The target is a DUF600 domain-containing protein from Pseudomonas: MTEDKIYQRLGQLLVDEAPESAMRVIVDVELSPEDDHCQLLFDYVDGKGERDWFSPSSGEVDRIVMNSLVALRKLHRAQNLTAGLPAWNACEIAMDIVGGKLEIDFRYDETLYLQTD

The starting antibody Fv, numbered sequentially along each chain, is: VH: QVQLVQSGAEVKKPGASVKVSCKASGYTSTSYYINWVRQAPRQGLEWMGMIKFSSGYGRYAQKFKDRVTMTRDTSTSTVYMELSSLRSEDTAVYYCARLNFRPWIPNGKDYWGQGTLVTVSS VL: DIVMTQTPLSLSVTPGQPASISCRSSESVVAFPGVQYLYWYLHKPGQPPQLLIYLASNRASGVPDRFSGSGSGTDFTLKISRVEAEDVGVYYCMQRLKLPFTFGGGTKVEIK

Here is the predicted structure of the unmutated complex.
Amino acid sequence: MTEDKIYQRLGQLLVDEAPESAMRVIVDVELSPEDDHCQLLFDYVDGKGERDWFSPSSGEVDRIVMNSLVALRKLHRAQNLTAGLPAWNACEIAMDIVGGKLEIDFRYDETLYLQTD
Amino acid sequence: QVQLVQSGAEVKKPGASVKVSCKASGYTSTSYYINWVRQAPRQGLEWMGMIKFSSGYGRYAQKFKDRVTMTRDTSTSTVYMELSSLRSEDTAVYYCARLNFRPWIPNGKDYWGQGTLVTVSS
Amino acid sequence: DIVMTQTPLSLSVTPGQPASISCRSSESVVAFPGVQYLYWYLHKPGQPPQLLIYLASNRASGVPDRFSGSGSGTDFTLKISRVEAEDVGVYYCMQRLKLPFTFGGGTKVEIK
């Protein structure tokens, strides 16, 4: 699956899951180094600019998001010469419901490995 | 060692507000969430919400949404939970916690504050 | 909200004997195949809750090997192979797949 198709699938999924009042959906993500655990927090912003969280309709939504992000990271790893480290370990997905545009802000935060000592 | 140290016990009247602090000591990253969990007398554990330390953005259980606010002070590594319009049923021990959901970290450990007793009485 | 139901509400166990606690969720706590967002805690009087088991079956750091977790989907079990005096307290399951995070009602374990 190409990167563009992954973005299209994520975008449509978030439109389908968005609360009716949502103008924007945000997903805050941490993805494990081994592609086997992911934390997802779903928020929306309404027409008044107020932000609140929501839960997707089923665990299948979580699985599709996680699998899509794993696929993206595999594509990014193939394009990146950094051996042994993930290309990123966190991201923010932002879906503009009105404009129909999905953006993902990837980051690599080494502090995500420092929950001990 | 990482520790979470909470402010001391409080006694409040119905209708008042309480603000409990939770200070991280030792080395900590800024990329973490502080959860708040309470236990009323003879009751189970109840999740109240969480705050992302780096952004200060709080996510609250619906039951508390209209009465709870979570904030943080990055300069002191401290998180605050404020609960307003207190009722007698808000009498509980309130805990802050950094919950481990990152299994790739070797020790697999949560960090919990010692708890803060809040008593709401007439 | 995902409702977590624990049974039994209490156990009275002869020292050295096994104990078993069940936790059932109102919907699946799986996102990745084989990954169960289910956690077990022990809450002793005067102490904060202690994480025992993460992701259904993994012992947290420092937890004795007499504690084990199993299960998948919606049905989970915590087992203590030989109950000791230090195991007295209230055990809680917790799901952390979806907000709001929710706990079971608790299982009190006592020594006979």
């Amino acid at each position: 699956m190409t990167e563009d198709k992954i973005y299209q699938r994520l975008g449509q999924l978030l439109v389908d899951e968005a609360p009716e009042s949502a103008m924007r959906v945000i997903v805050d993500v941490e993805l494990s180094p081994e592609d086997d655990h992911c934390q997802l927090l779903f928020d929306y912003v309404d027409g008044k600019g107020e932000r609140d969280w929501f839960s997707p309709s089923s665990g299948e939504v979580d699985r599709i998001v996680m699998n899509s992000l794993v696929a993206l990271r595999k594509l990014h790893r193939a394009q990146n010469l950094t051996a042994g480290l993930p290309a990123w370990n966190a991201c923010e997905i932002a879906m503009d419901i009105v404009g129909g545009k999905l953006e993902i802000d990837f980051r690599y935060d080494e502090t995500l490995y420092l929950q001990t000592d | 060692q990482v520790q979470l140290v909470q402010s001391g016990a409080e006694v409040k009247k119905p209708g008042a507000s309480v603000k409990v602090s939770c200070k991280a000591s030792g080395y900590t990253s800024t990329s973490y969430y502080i959860n708040w969990v309470r236990q009323a007398p003879r009751q189970g554990l109840e999740w109240m919400g969480m705050i992302k330390f780096s952004s200060g953005y709080g996510r609250y259980a619906q039951k508390f949404k209209d009465r709870v606010t979570m904030t943080r002070d990055t300069s002191t590594s401290t998180v605050y939970m404020e609960l307003s319009s207190l009722r007698s049923e808000d009498t509980a021990v309130y805990y802050c916690a950094r919950l481990n959901f990152r299994p790739w970290i070797p020790n697999g450990k949560d960090y919990w504050g010692q708890g803060t007793l809040v008593t709401v009485s007439s | 909200d995902i409702v977590m139901t624990q049974t039994p509400l209490s156990l009275s166990v002869t020292p050295g004997q096994p104990a078993s606690i069940s936790c059932r969720s109102s919907e699946s706590v799986v996102a990745f195949p084989g990954v169960q967002y289910l956690y077990w805690y022990l809450h002793k009087p005067g102490q904060p809750p202690q994480l025992l088991i993460y992701l259904a079956s993994n012992r947290a750091s420092g937890v004795p090997d007499r504690f084990s977790g199993s299960g998948s989907g919606t049905d989970f079990t915590l087992k203590i192979s030989r109950v000791e005096a230090e195991d007295v307290g209230v055990y809680y399951c917790m799901q952390r797949l979806k907000l709001p995070f929710t706990f079971g009602g608790g299982t009190k374990v006592e020594i006979k």

Nothing here has been tested at the bench, so all structures and changes in binding are computed predictions.

What does light-chain L99V do? Leu99, in CDR-L3, rests against the target's Leu41 and Trp53, and its backbone hydrogen-bonds to target Ser55. Predicted affinity decreases sharply. The design cannot be placed reliably on the target, but valine is plausibly too short to fill this hydrophobic patch.

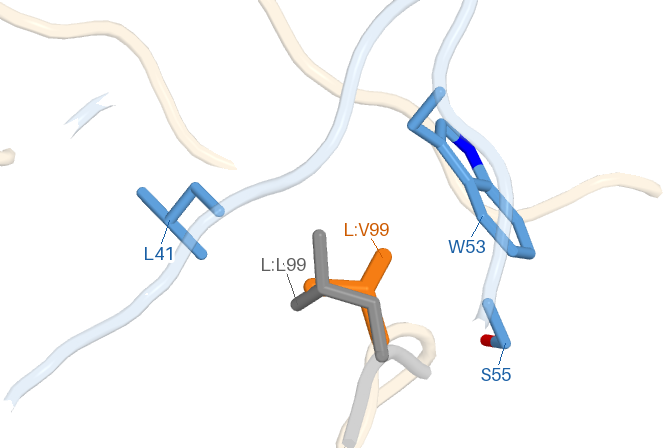
Light-chain L99V with target Leu41, Trp53 and Ser55, showing the old side chain in gray, the new one in orange and the target's residues in blue. These views use one predicted model apiece and draw its polar contacts as dashes; the description keeps to bonds found in a majority of the models.

How does heavy-chain R102A fare? Arg102, in CDR-H3, forms a salt bridge with target Glu30 and lies against target Leu112. This design is predicted to bind far more weakly than the parent. No trustworthy pose emerges, though alanine has neither the charge nor the reach for those contacts, which likely matters.

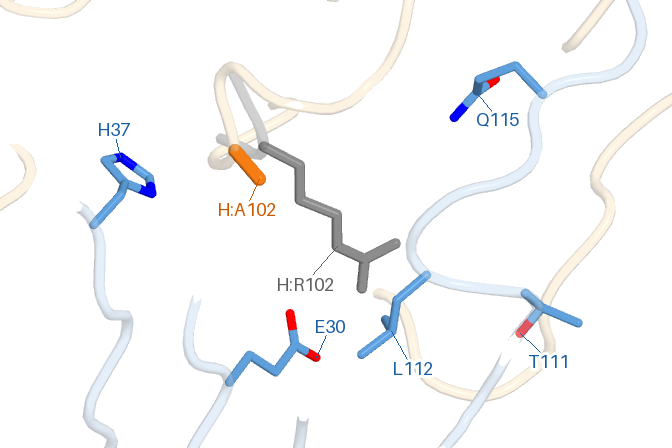
Heavy-chain R102A with target Glu30, His37, Thr111, Leu112 and Gln115.

What about heavy-chain S31H+K52H? Ser31, in CDR-H1, hydrogen-bonds to target Asp109, while Lys52, in CDR-H2, pairs with target Asp28 near the like-charged target Arg107. The design is inferior by the score. The antibody adopts a different pose, with its His31 against the target's Tyr44, Asp52, Trp53 and Phe54, and its His52 grazing target Pro19. Losing the original polar contacts may be responsible, but the mutations cannot be judged separately.

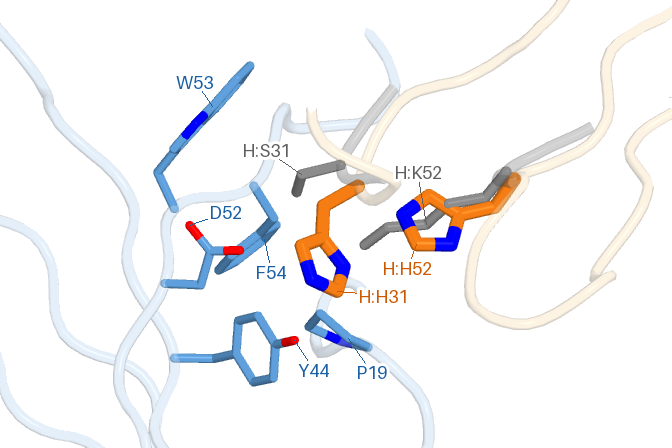
Heavy-chain S31H+K52H, with the old binder laid onto the new pose, beside target Pro19, Tyr44, Asp52, Trp53 and Phe54.

What happens with heavy-chain S31D? It puts a carboxylate in place of the hydroxyl that bonds to target Asp109. Predicted affinity decreases. The pose is too uncertain to show new contacts, but repulsion between the aspartates is a reasonable guess.

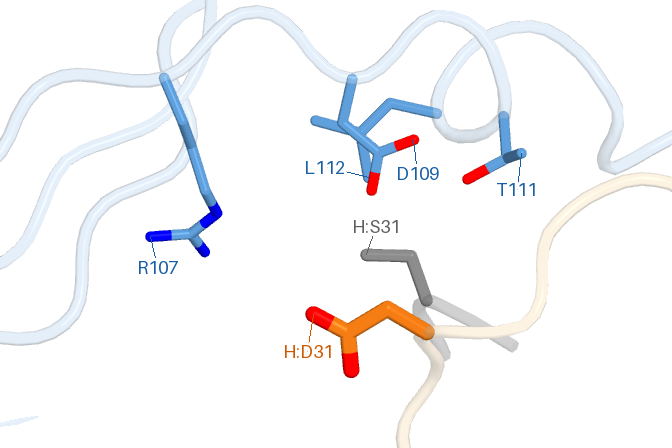
Heavy-chain S31D, laid onto the parent's pose, with target Arg107, Asp109, Thr111 and Leu112.

How do heavy-chain S29R + light-chain L55F behave together? Ser29, in CDR-H1, touches target Thr111, and Leu55, in CDR-L2, touches target His37. By the score, this design is far inferior, and it yields no dependable pose. Both replacements are bulkier and might crowd the interface, although either one could account for the loss.

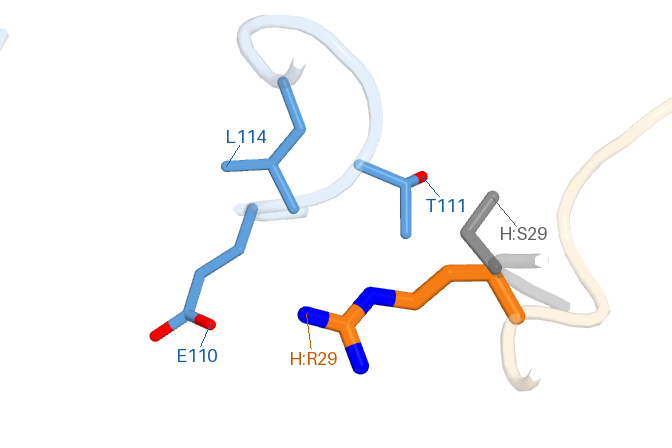
Heavy-chain S29R with target Glu110, Thr111 and Leu114.

What comes of heavy-chain G58P+P106K? Neither Gly58 in CDR-H2 nor Pro106 in CDR-H3 has a consistent contact with the target. Predicted affinity increases greatly, and this design becomes the parent.

Pro58 stays clear of the target, while the Lys106 backbone hydrogen-bonds to target Gln115. Heavy-chain Val2 and Arg98 now reach target Asp117, the latter through a salt bridge, and heavy-chain Trp104 meets target Glu30. Some light-chain contacts fall away. Replacing proline frees a backbone NH and may let CDR-H3 settle against the target's tail, while the new proline may stiffen CDR-H2. Neither mutation can take sole credit.

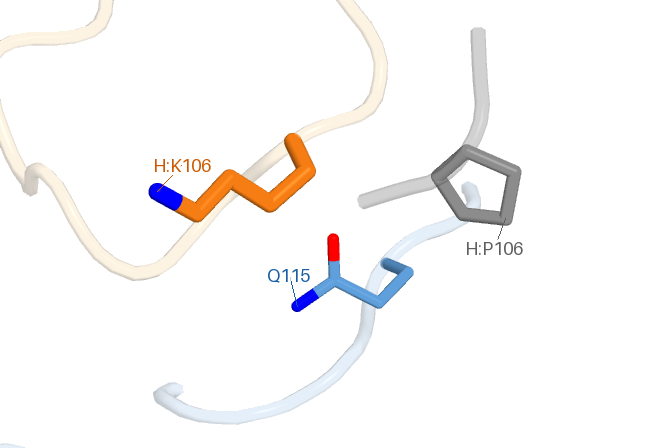
Heavy-chain P106K, with the old binder laid onto the new pose, beside target Gln115.

Where does heavy-chain R102T land? In the parent, Arg102 lies along target Glu30 and forms a salt bridge with it. The design is predicted to bind much more weakly. Threonine only brushes Glu30, and the heavy-chain contacts with target Asp117 disappear. Together with the alanine result, this suggests a need for a long, positive side chain.

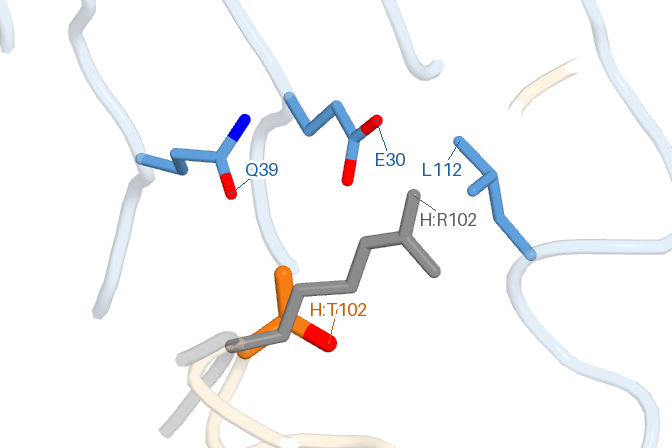
Heavy-chain R102T with target Glu30, Gln39 and Leu112.

What is the effect of heavy-chain S31A? The serine still hydrogen-bonds to target Asp109, and alanine differs only in having no hydroxyl. Predicted affinity decreases. Ala31 makes just glancing contact with target Asp109 and Leu112. Since it adds no bulk or charge, the missing hydrogen bond is the likeliest cause.

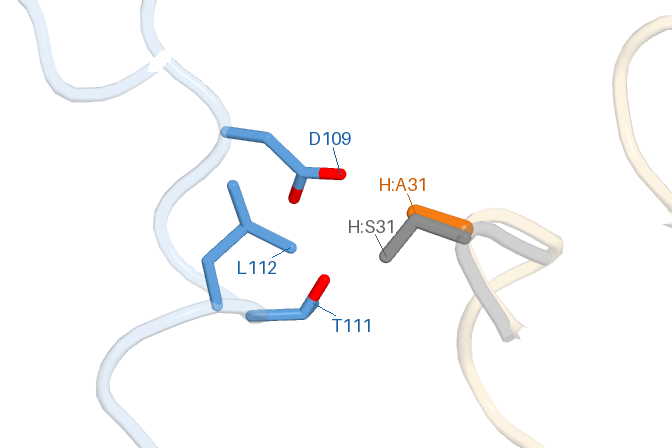
Heavy-chain S31A with target Asp109, Thr111 and Leu112.

How about light-chain K98W? Lys98, in CDR-L3, skims the target's Ser55 and Pro56. Predicted affinity is essentially unchanged, so the parent stays. Tryptophan rests on Pro56 and light-chain Pro33 reaches target Asp36, but other contacts vanish, including a hydrogen bond from heavy-chain Asn107 to the backbone of target Gln115. The gains and losses may cancel.

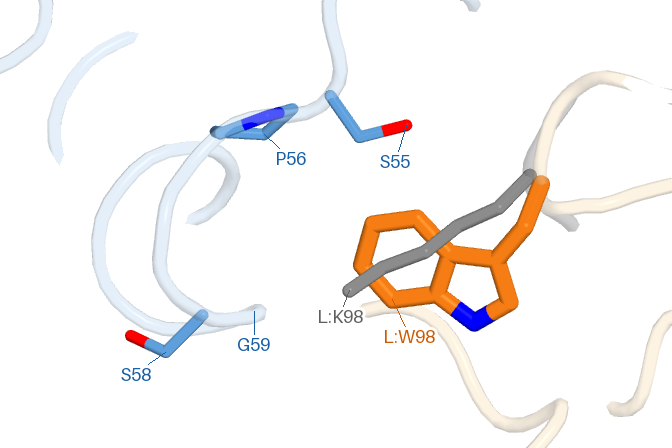
Light-chain K98W with target Ser55, Pro56, Ser58 and Gly59.

What does light-chain Y37K bring? In this parent, Tyr37 of CDR-L1 only grazes target Cys38. The design is predicted to bind more tightly and takes over as the parent. Lys37 scarcely reaches target Gln39, and a few contacts elsewhere are lost, so the contacts do not explain the gain.

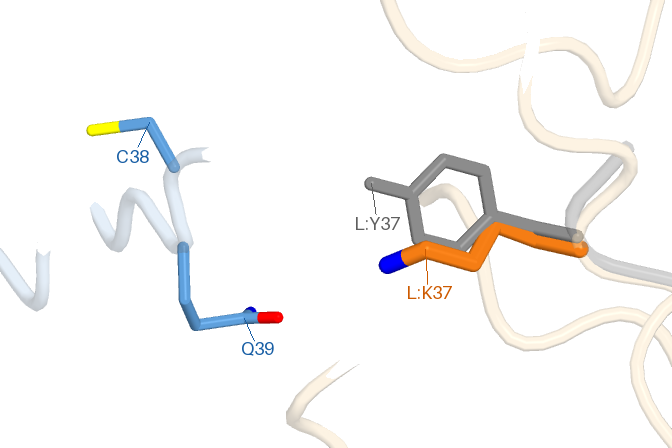
Light-chain Y37K with target Cys38 and Gln39.

How does light-chain L99E compare? Leu99 still sits against the target's Leu41 and Trp53. Predicted affinity decreases steeply. Glutamate keeps Trp53 but loses Leu41, as does heavy-chain Met50. A charge is probably costly to bury here, and with valine also faring poorly, the patch seems to favor both leucine's length and its hydrophobicity.

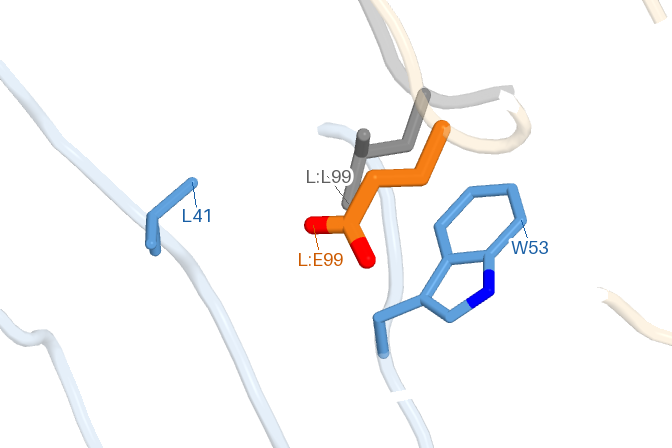
Light-chain L99E with target Leu41 and Trp53.

What follows from heavy-chain S31R+R98H? Ser31 bonds to target Asp109, while Arg98 of CDR-H3 has no persistent target contact in this parent. The result is far inferior by the score. Arg31 forms a salt bridge with Asp109 but also approaches the positive target Arg107. His98 finds no regular partner, and heavy-chain Trp104 loses its backbone hydrogen bond to target Gln115. Repulsion at position 31, a disturbed CDR-H3, or both could be the cause.

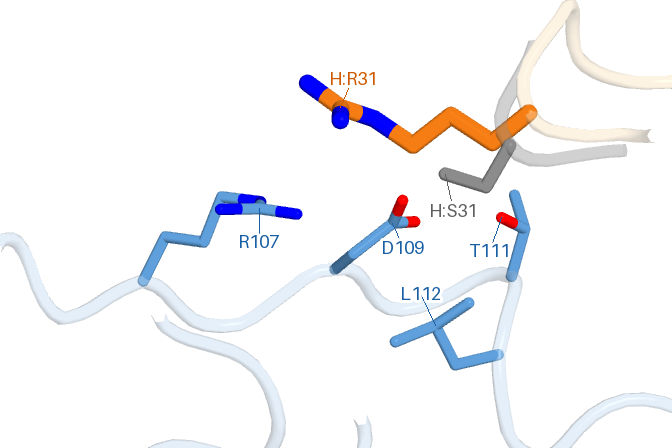
Heavy-chain S31R with target Arg107, Asp109, Thr111 and Leu112.

What happens with light-chain R96S? Arg96 belongs to CDR-L3 and makes no sustained contact with the target. This design is superior by the score and becomes the parent. Ser96 also stays off the target, but heavy-chain Trp104 trades target His37 for Leu112, light-chain Pro33 meets target Met66, and heavy-chain Ile105 leaves target Gln115. The effect looks indirect, perhaps because a smaller residue lets neighboring loops shift.

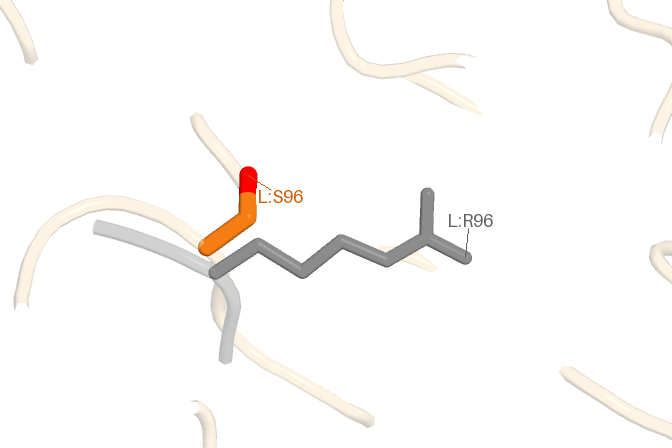
Light-chain R96S, with no target residue near enough to draw.

How does heavy-chain W104K fare? Trp104, in CDR-H3, nestles among the target's Glu30, Ser32, Pro33, Leu112 and Tyr113. It hydrogen-bonds to the backbone of Leu112, and its own backbone bonds to target Gln115. The design is predicted to bind more weakly. Lysine instead forms salt bridges with target Glu34 and Asp36, and heavy-chain Lys106 loses its bond to Gln115. The new charge pairs apparently cannot replace the close fit of a broad aromatic ring.

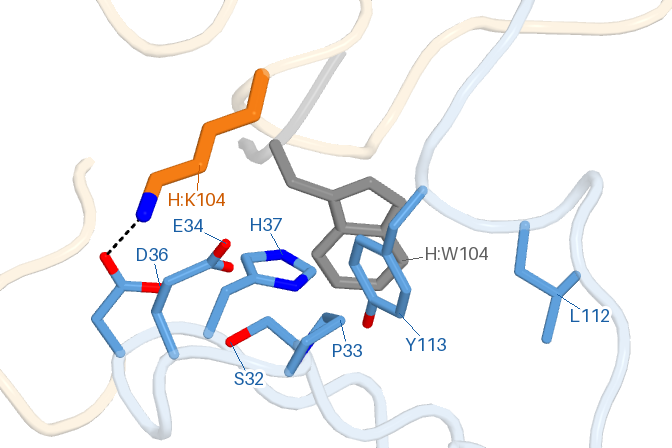
Heavy-chain W104K with target Ser32, Pro33, Glu34, Asp36, His37, Leu112 and Tyr113.

The best design overall carries heavy-chain G58P+P106K and light-chain Y37K+R96S, and it is predicted to bind far more tightly than the start. Its sequence is: VH: QVQLVQSGAEVKKPGASVKVSCKASGYTSTSYYINWVRQAPRQGLEWMGMIKFSSGYPRYAQKFKDRVTMTRDTSTSTVYMELSSLRSEDTAVYYCARLNFRPWIKNGKDYWGQGTLVTVSS VL: DIVMTQTPLSLSVTPGQPASISCRSSESVVAFPGVQKLYWYLHKPGQPPQLLIYLASNRASGVPDRFSGSGSGTDFTLKISRVEAEDVGVYYCMQSLKLPFTFGGGTKVEIK

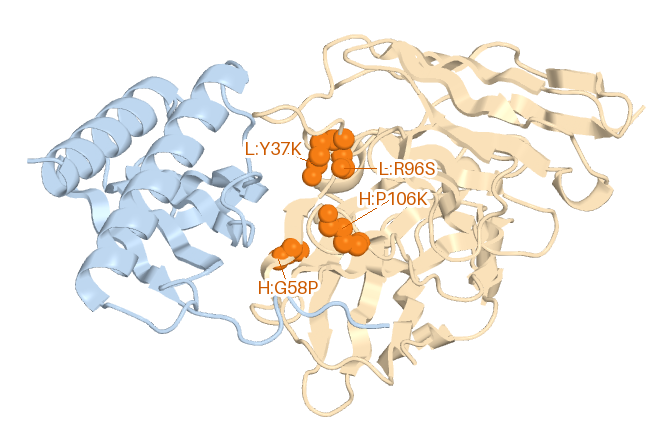
The whole final complex, with the target in pale blue, the binder in pale orange and the side chains that differ from the start as orange spheres.

For this target, the predictions favor a long, positive arginine at heavy-chain 102 to pair with target Glu30, and a broad tryptophan at heavy-chain 104 between the target loops bearing Pro33 and Tyr113. They also prefer a small hydrogen-bonding serine at heavy-chain 31 facing target Asp109, and a hydrophobic leucine at light-chain 99 against target Leu41 and Trp53. In the modelled complex, heavy-chain Lys52, Arg59, Lys65 and Arg98 pair with target Asp28, Asp43, Asp52 and Asp117, respectively, though none is tested alone.

Around those anchors, the predictions favor heavy-chain Pro58 and Lys106 as a pair, with the CDR-H3 backbone bonded to target Gln115, plus light-chain Lys37 and Ser96, which make little or no direct contact. They argue against shortening the anchors, putting a charge on the Leu41 and Trp53 patch, adding bulk or charge at heavy-chain 31, or trading the tryptophan's packing for extra salt bridges.